# Minibinder variants against a Sulfolobaceae M48 metallopeptidase

A phenylalanine on an exposed strand marks the centre of this site on the target, an M48 family metallopeptidase from Sulfolobaceae. All structures and binding outcomes here come from computation, not experiment.

Target sequence: MPTLDTPHSILNEVIRDVLKRWGKSTRAEVQLMPFNPSILGFVRAGQETIYVNTVPLSGVNHDNLGQYLYVVILHEYLHLLGVADEREVRRMTLEIVDEKFGESSFAHNLSLNLADPRDVMLMNSWKNGRPHTYM

Starting binder, 70 residues: SMSLKELLEKVKKTKDRKEQLAFADRFFDKFMSVFKSNGLSFSEEEMRLFNQYFEFMAKHLPDQFKILRR

Structure prediction before any mutation:
Amino acid sequence: MPTLDTPHSILNEVIRDVLKRWGKSTRAEVQLMPFNPSILGFVRAGQETIYVNTVPLSGVNHDNLGQYLYVVILHEYLHLLGVADEREVRRMTLEIVDEKFGESSFAHNLSLNLADPRDVMLMNSWKNGRPHTYM
Amino acid sequence: SMSLKELLEKVKKTKDRKEQLAFADRFFDKFMSVFKSNGLSFSEEEMRLFNQYFEFMAKHLPDQFKILRR
């Protein structure tokens, strides 16, 4: 890869690719910050920001940086769109990743190796993009 | 103003769900404010407090976070 894509430019690619394939989009932002190295990224309920962990990111080979960011950002973006089922997120991720990067790609292997963390399925909460906080 | 440590204690000890979520939001907002004030970095203590916060939220308030673990 001759140039590094910024997280923002990669988020824009993700939004465009998802819109093209599934006809859905939502407003999203991306923020890099360091936190627990066992976590690659997260989103908060009712928020628009995808947080990407700089700690594991710093260990990614330069040539794979764009694909790494693409996979992490795509995963969380699908949750922002209301896809709560982790198996469905993985299927959708692999589908786009394989078309965009190929089945032998770093992104493909990363997507397979991110086997389901124990995500809680609160589909109704994520469908609204913001659960009711008990205010 | 309350420190990160004090806010985390409130998140863990507050029984009223609405108040608990408000303290949780305040913790996260202060954490991000510290991040920006420190030139986009955290001390070891700040990261330890965030890790404790994160584990608490994942265990007790899992509908608030969607996490991608390695």

That central residue is target Phe42. The binder's second and third helices cover it and nearby target Met33, Pro34 and Phe35. A short binder strand pairs with the target backbone from Leu40 to Val43, beside the target helix carrying His75, Glu76 and His79. Each variant is built on the current lead, initially the starting binder.

## The binder's tail and helical face

R70N changes the binder's last residue, whose backbone hydrogen-bonds to target Ser38 while it rests against Ser38 and Leu40. Grafting R70N onto the current lead leaves its predicted grip about unchanged, and the mutation is set aside. Asn70 makes the same contacts, suggesting that they need neither arginine's length nor its charge.

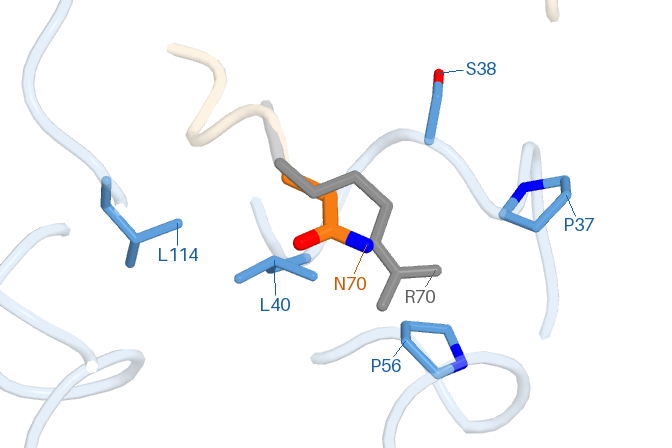
R70N, with the old side chain in gray, the new one in orange, and target residues including Ser38 and Leu40 in blue. These views use one predicted model apiece and draw its polar contacts as dashes; the text follows the consensus of the predictions, so the two can differ.

F35L+N51T+R70F alters binder Phe35, which covers target Met33 and Pro34, binder Asn51, which hydrogen-bonds to target Asn36, and the terminal Arg70. So, this variant versus the current lead: it is predicted to bind weaker. Leu35 loses target Met33, Thr51 only grazes Asn36, and Phe70 gives up the Ser38 bond while lying against target Leu40, Leu110 and Leu114. Any of these losses could be responsible.

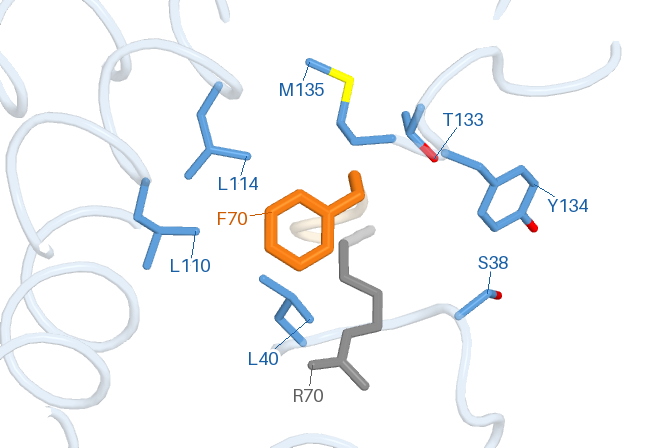
R70F near target Ser38, Leu40, Leu110 and Leu114.

## The binder's strand and the loop before it

R69Q replaces a strand arginine that only brushes target Ser38, Ile39 and Leu114. Basically, R69Q pushes predicted binding downward. Gln69 keeps those faint contacts, but neighbouring binder Arg70 comes off target Leu40, so the cost may be indirect.

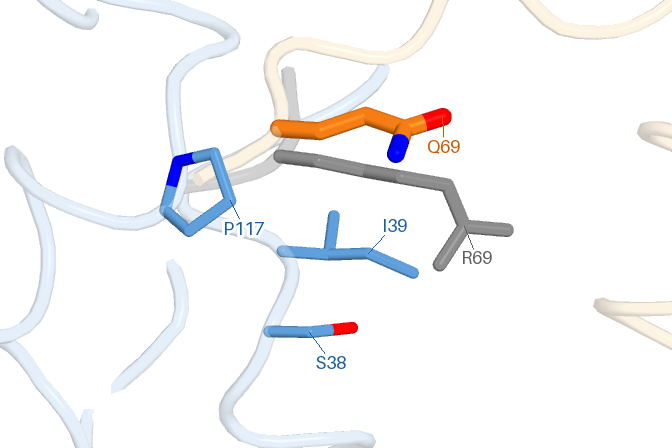
R69Q beside target Ser38, Ile39 and Pro117.

F65I changes the start of the binder strand, where Phe65 lies against target Phe42 and Arg44. With F65I installed, the design is expected to be a superior binder, and it becomes the current lead. Ile65 retains only the Phe42 contact. The contacts do not explain the gain, though a β-branched side chain may favor the strand conformation.

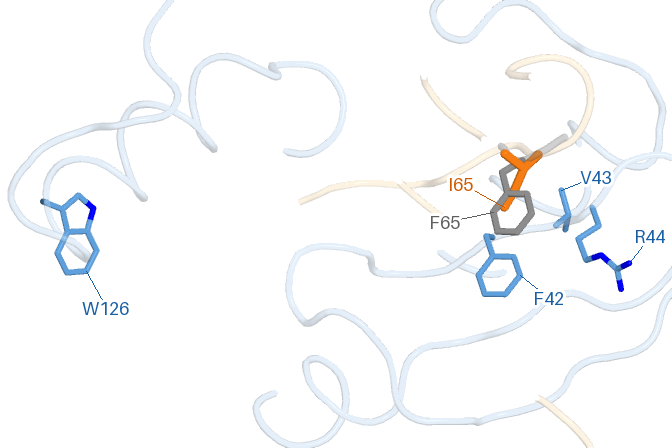
F65I beside target Phe42, Val43 and Arg44.

D63I puts a hydrophobic residue in the preceding loop, where Asp63 hardly reaches target Ala45. In the model, the change seems to hurt. Ile63 is just as peripheral, and binder Asn51 gains a hydrogen bond to target Asn36. Neither accounts for the decline; isoleucine may simply suit this loop poorly.

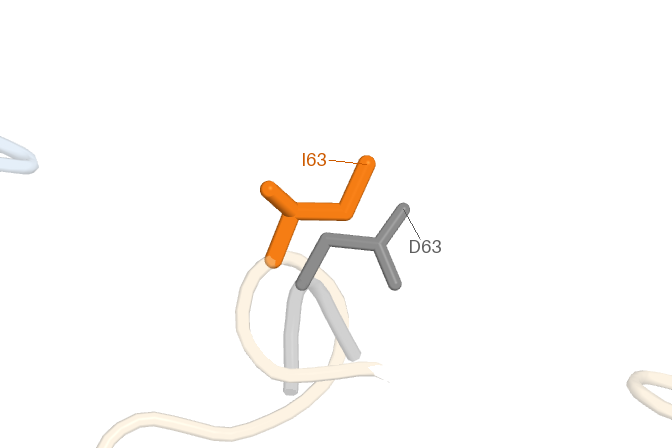
D63I, with no target residue close enough to draw.

D63S gives the same outlying aspartate a small, polar replacement. Grafting it onto the current lead leaves the computed grip much the same, so Asp63 stays. Ser63 still only skims target Ala45, while binder Met47 picks up target Pro34. The negative charge appears dispensable.

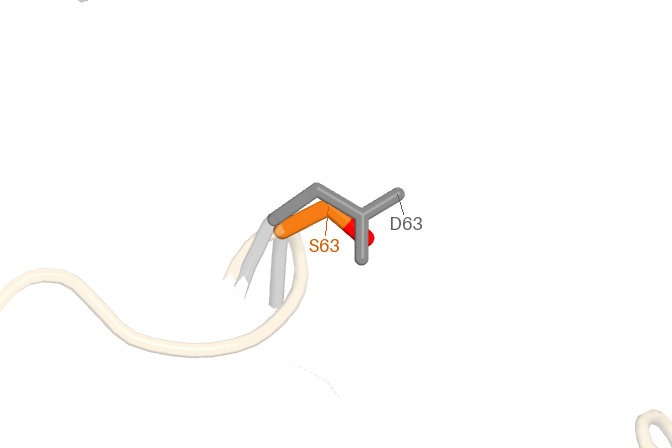
D63S, with no target residue within drawing range.

## The pocket beside target His75

L68D changes a binder leucine nestled among target Leu40, Val72, His75 and Leu114, its backbone hydrogen-bonded to Leu40, Gly41 and Glu76. Set against the current lead, the variant is predicted to bind far weaker. Asp68 keeps the backbone bonds but loses its packing against Leu40 and Val72. It also brings a negative charge close to target Glu76, probably adding repulsion.

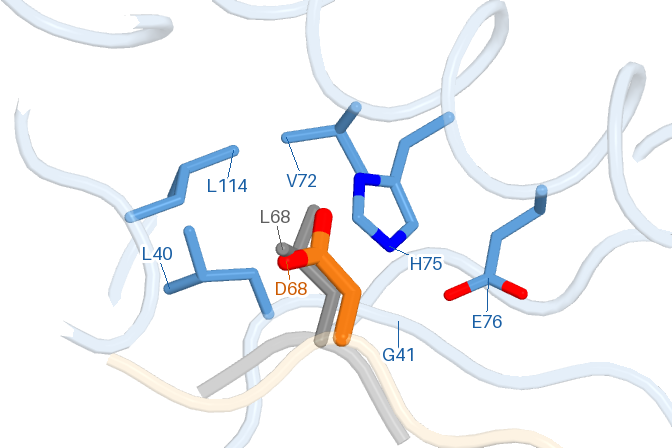
L68D among target Leu40, Val72, His75 and Glu76.

L68K puts the opposite charge in place of that pocket leucine. This pushes modelled binding sharply downward. Lys68 preserves the backbone bonds and most of the packing, but misses target Val72. Since both charges fare badly, the cost of burying a charge likely matters beyond any repulsion from Glu76.

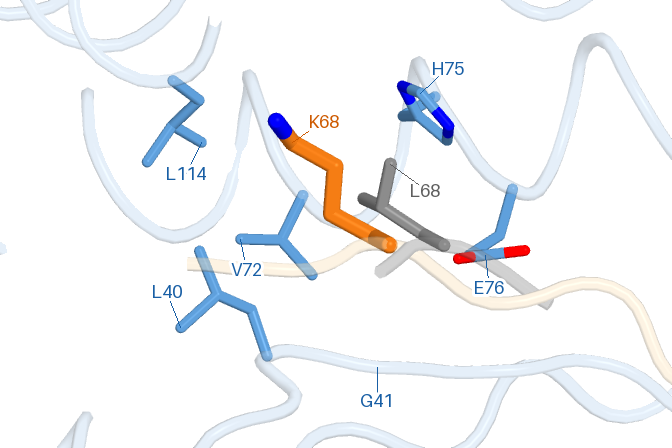
L68K among target Leu40, Val72, His75 and Leu114.

K66T+L68I+R69E changes the pocket leucine, the lightly engaged Arg69, and binder Lys66, which touches target Val43 and His79. With all three installed, the design is expected to be a far inferior binder. Thr66 keeps its backbone bond to Val43 but no longer packs against it, Ile68 keeps leucine's contacts and also presses on target Glu76, and Glu69 remains marginal. Lost packing, altered shape in the pocket or charge reversal could each contribute.

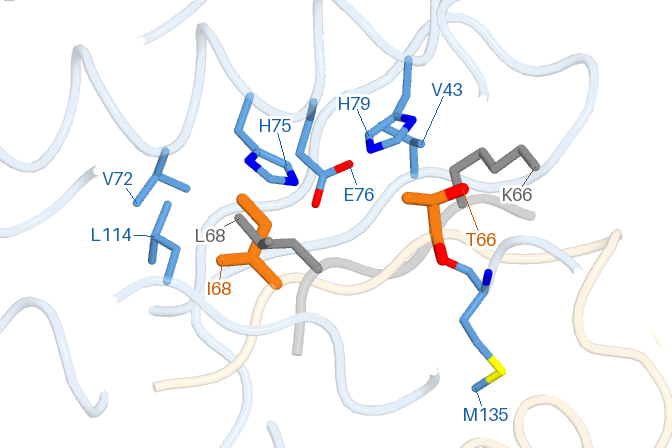
L68I and K66T with target Val43, Val72, His75, Glu76 and His79.

## The patch around target Phe42 and the adjoining pocket

F54L trims a residue on the binder's third helix that contacts target Phe35, Ile39 and Phe42. The change seems to help predicted binding, and it joins F65I in the current lead. Leu54 holds all three contacts, and binder Met47 gains target Pro34. The smaller side chain may let the helix settle more comfortably.

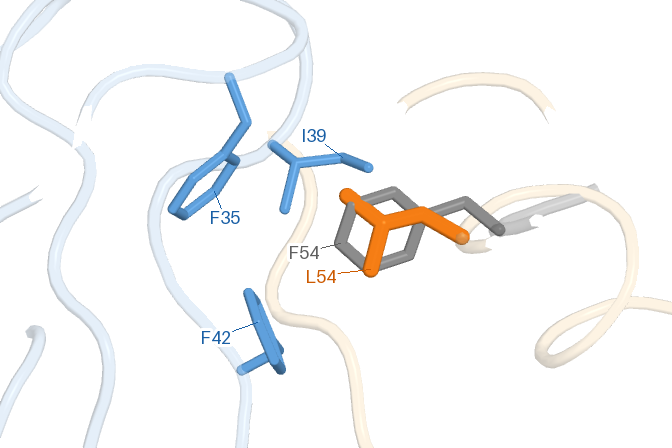
F54L against target Phe35, Ile39 and Phe42.

L40N+L68G+R70Q alters the binder's own Leu40, a loop residue with no lasting target contact, along with Leu68 in the pocket and Arg70 on target Ser38. Compared with the current lead, the variant is computed to bind weaker. Gly68 keeps the backbone bonds but leaves the pocket empty, Gln70 loses Ser38, and binder Met47 loses target Phe35. The vacant pocket is a plausible cause, though it is not isolated.

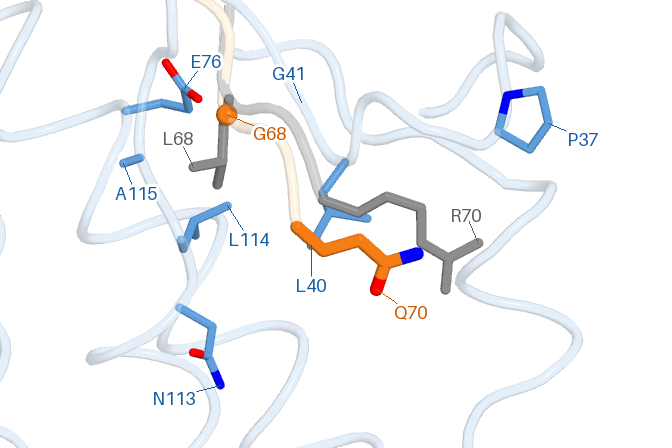
L68G and R70Q near target Leu40, Gly41, Glu76 and Leu114.

F31I+L68F+R70N changes binder Phe31, which meets target Met33 from the second helix, plus the pocket leucine and terminal arginine. Basically, the combination pushes predicted binding upward, and all three mutations enter the current lead. Phe68 reaches target Val71 and leaves Leu114, Ile31 only grazes Met33, and Asn70 preserves the tail contacts. Fuller occupation of the pocket may explain the gain. R70N alone is roughly neutral on the starting binder, but the other two mutations cannot be separated.

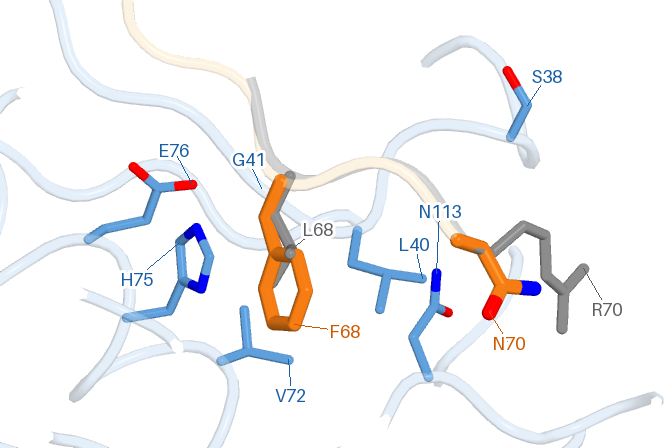
L68F and R70N with target Ser38, Leu40, Val72 and His75.

## The rim near target His79 and Arg44

K66Y replaces a binder lysine that now lies against target His79 and Ala84 and hydrogen-bonds to the Ala84 backbone. With K66Y installed, the design is predicted to be a roughly equivalent binder, so Lys66 stays. Tyr66 keeps the backbone pairing with target Val43 and adds packing against Val43 and Ala45, perhaps offsetting the lost Ala84 bond.

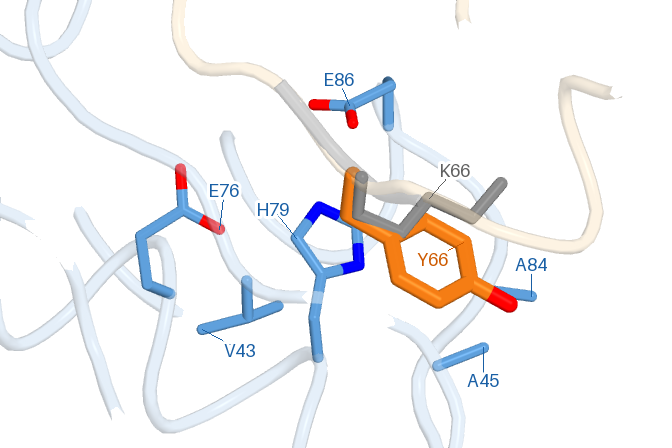
K66Y beside target Val43, Ala45, His79 and Ala84.

F28L shrinks a second-helix residue that touches target Phe42, Arg44 and Tyr51. The change seems to do little to computed binding and is not carried forward. Leu28 loses Tyr51, but binder Leu21 and Asp25 gain hydrogen bonds to target Arg44 and Gln47 respectively, and binder Ile31 settles onto target Met33. These shifts may cancel out.

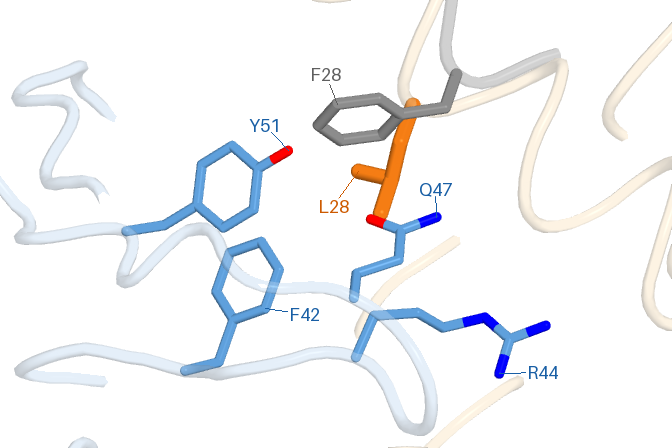
F28L near target Phe42, Arg44, Gln47 and Tyr51.

## Around target Met33, Ile39 and the paired strand

F42I+L54K+I67M changes binder Phe42, a loop residue on target Met33 and Pro34, binder Leu54 on the central hydrophobic patch, and binder Ile67 on target Ile39. Together they push predicted binding steeply downward. The model cannot place this binder reliably, so its new contacts are unknown. A charge at position 54 is a reasonable suspect, but the other mutations may share the blame.

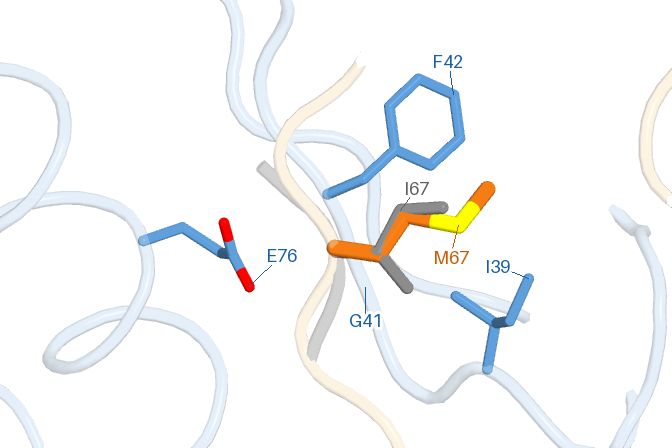
I67M with target Ile39, Gly41, Phe42 and Glu76.

F35M+K66N+F68G alters binder Phe35 on target Met33 and Pro34, Lys66 on target His79 and Ala84, and Phe68 in the pocket. Grafting these onto the current lead loosens its modelled grip. Met35 loses Pro34, Asn66 loses Ala84, and Gly68 keeps only backbone bonds. Binder Arg69 gains contacts with target Ser38, Ile39 and Ala115, apparently too little to compensate.

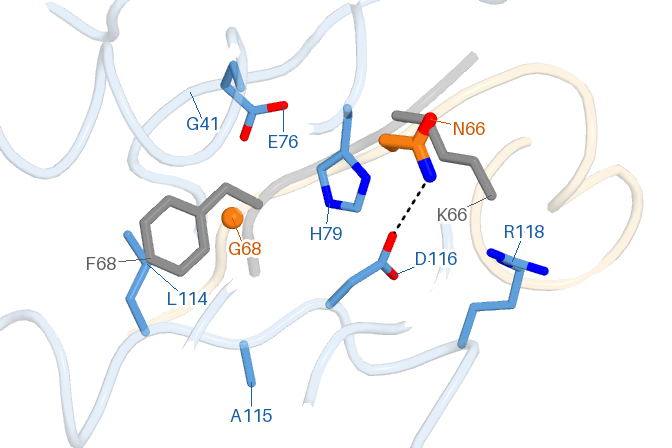
F68G and K66N near target Gly41, Glu76, His79 and Ala115.

I67W enlarges the binder strand residue resting on target Ile39. So, I67W versus the current lead: the variant is predicted to bind far weaker. Trp67 touches both Ile39 and target Phe42, but binder Lys66 trades target Ala84 for packing on Val43, and binder Glu55 loses a hydrogen bond to target Asn36. The bulky ring probably displaces its neighbours.

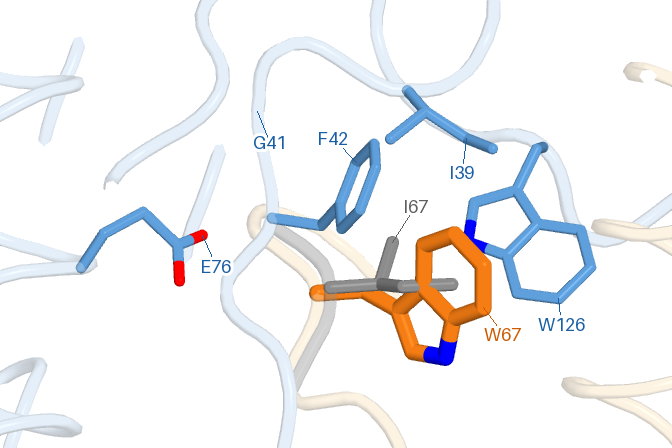
I67W beside target Ile39, Gly41, Phe42 and Trp126.

## The whole interface

The best design carries F31I+F54L+F65I+L68F+R70N. It is predicted to bind far better than the starting binder, with a confidently modelled interface.

Final sequence: SMSLKELLEKVKKTKDRKEQLAFADRFFDKIMSVFKSNGLSFSEEEMRLFNQYLEFMAKHLPDQIKIFRN

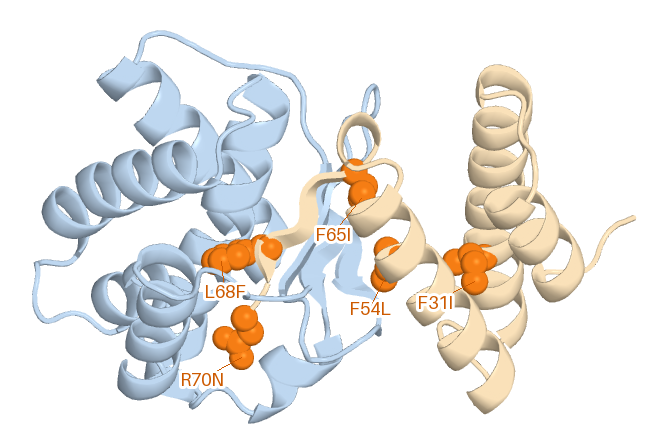
The final complex, with the target in pale blue, the binder in pale orange, and side chains that differ from the start as orange spheres.

The predictions favor a binder whose backbone pairs with the target at binder positions 64, 66, 68 and 70, with a large hydrophobic side chain at 68 filling the pocket by target Val72 and His75. Leucine serves there, and the best design has phenylalanine. Isoleucine suits binder positions 65 and 67, and arginine is preferred at 69. Position 66 accepts lysine or tyrosine, and 70 accepts arginine or asparagine.

On the helical face, the favored design covers the patch from target Met33 to Phe42 with hydrophobic residues at binder positions 28, 32, 35, 42, 47, 50 and 54. Leucine outranks phenylalanine at 54 and matches it at 28. At the edges, binder Asp25 forms a salt bridge with target Arg44, and binder Asn51 and Glu55 hydrogen-bond to target Asn36.

The predictions disfavor a charge at binder position 68, tryptophan at 67, isoleucine at 63 and glutamine at 69. Glycine at 68 and lysine at 54 also look worth avoiding, though both appear only alongside other mutations.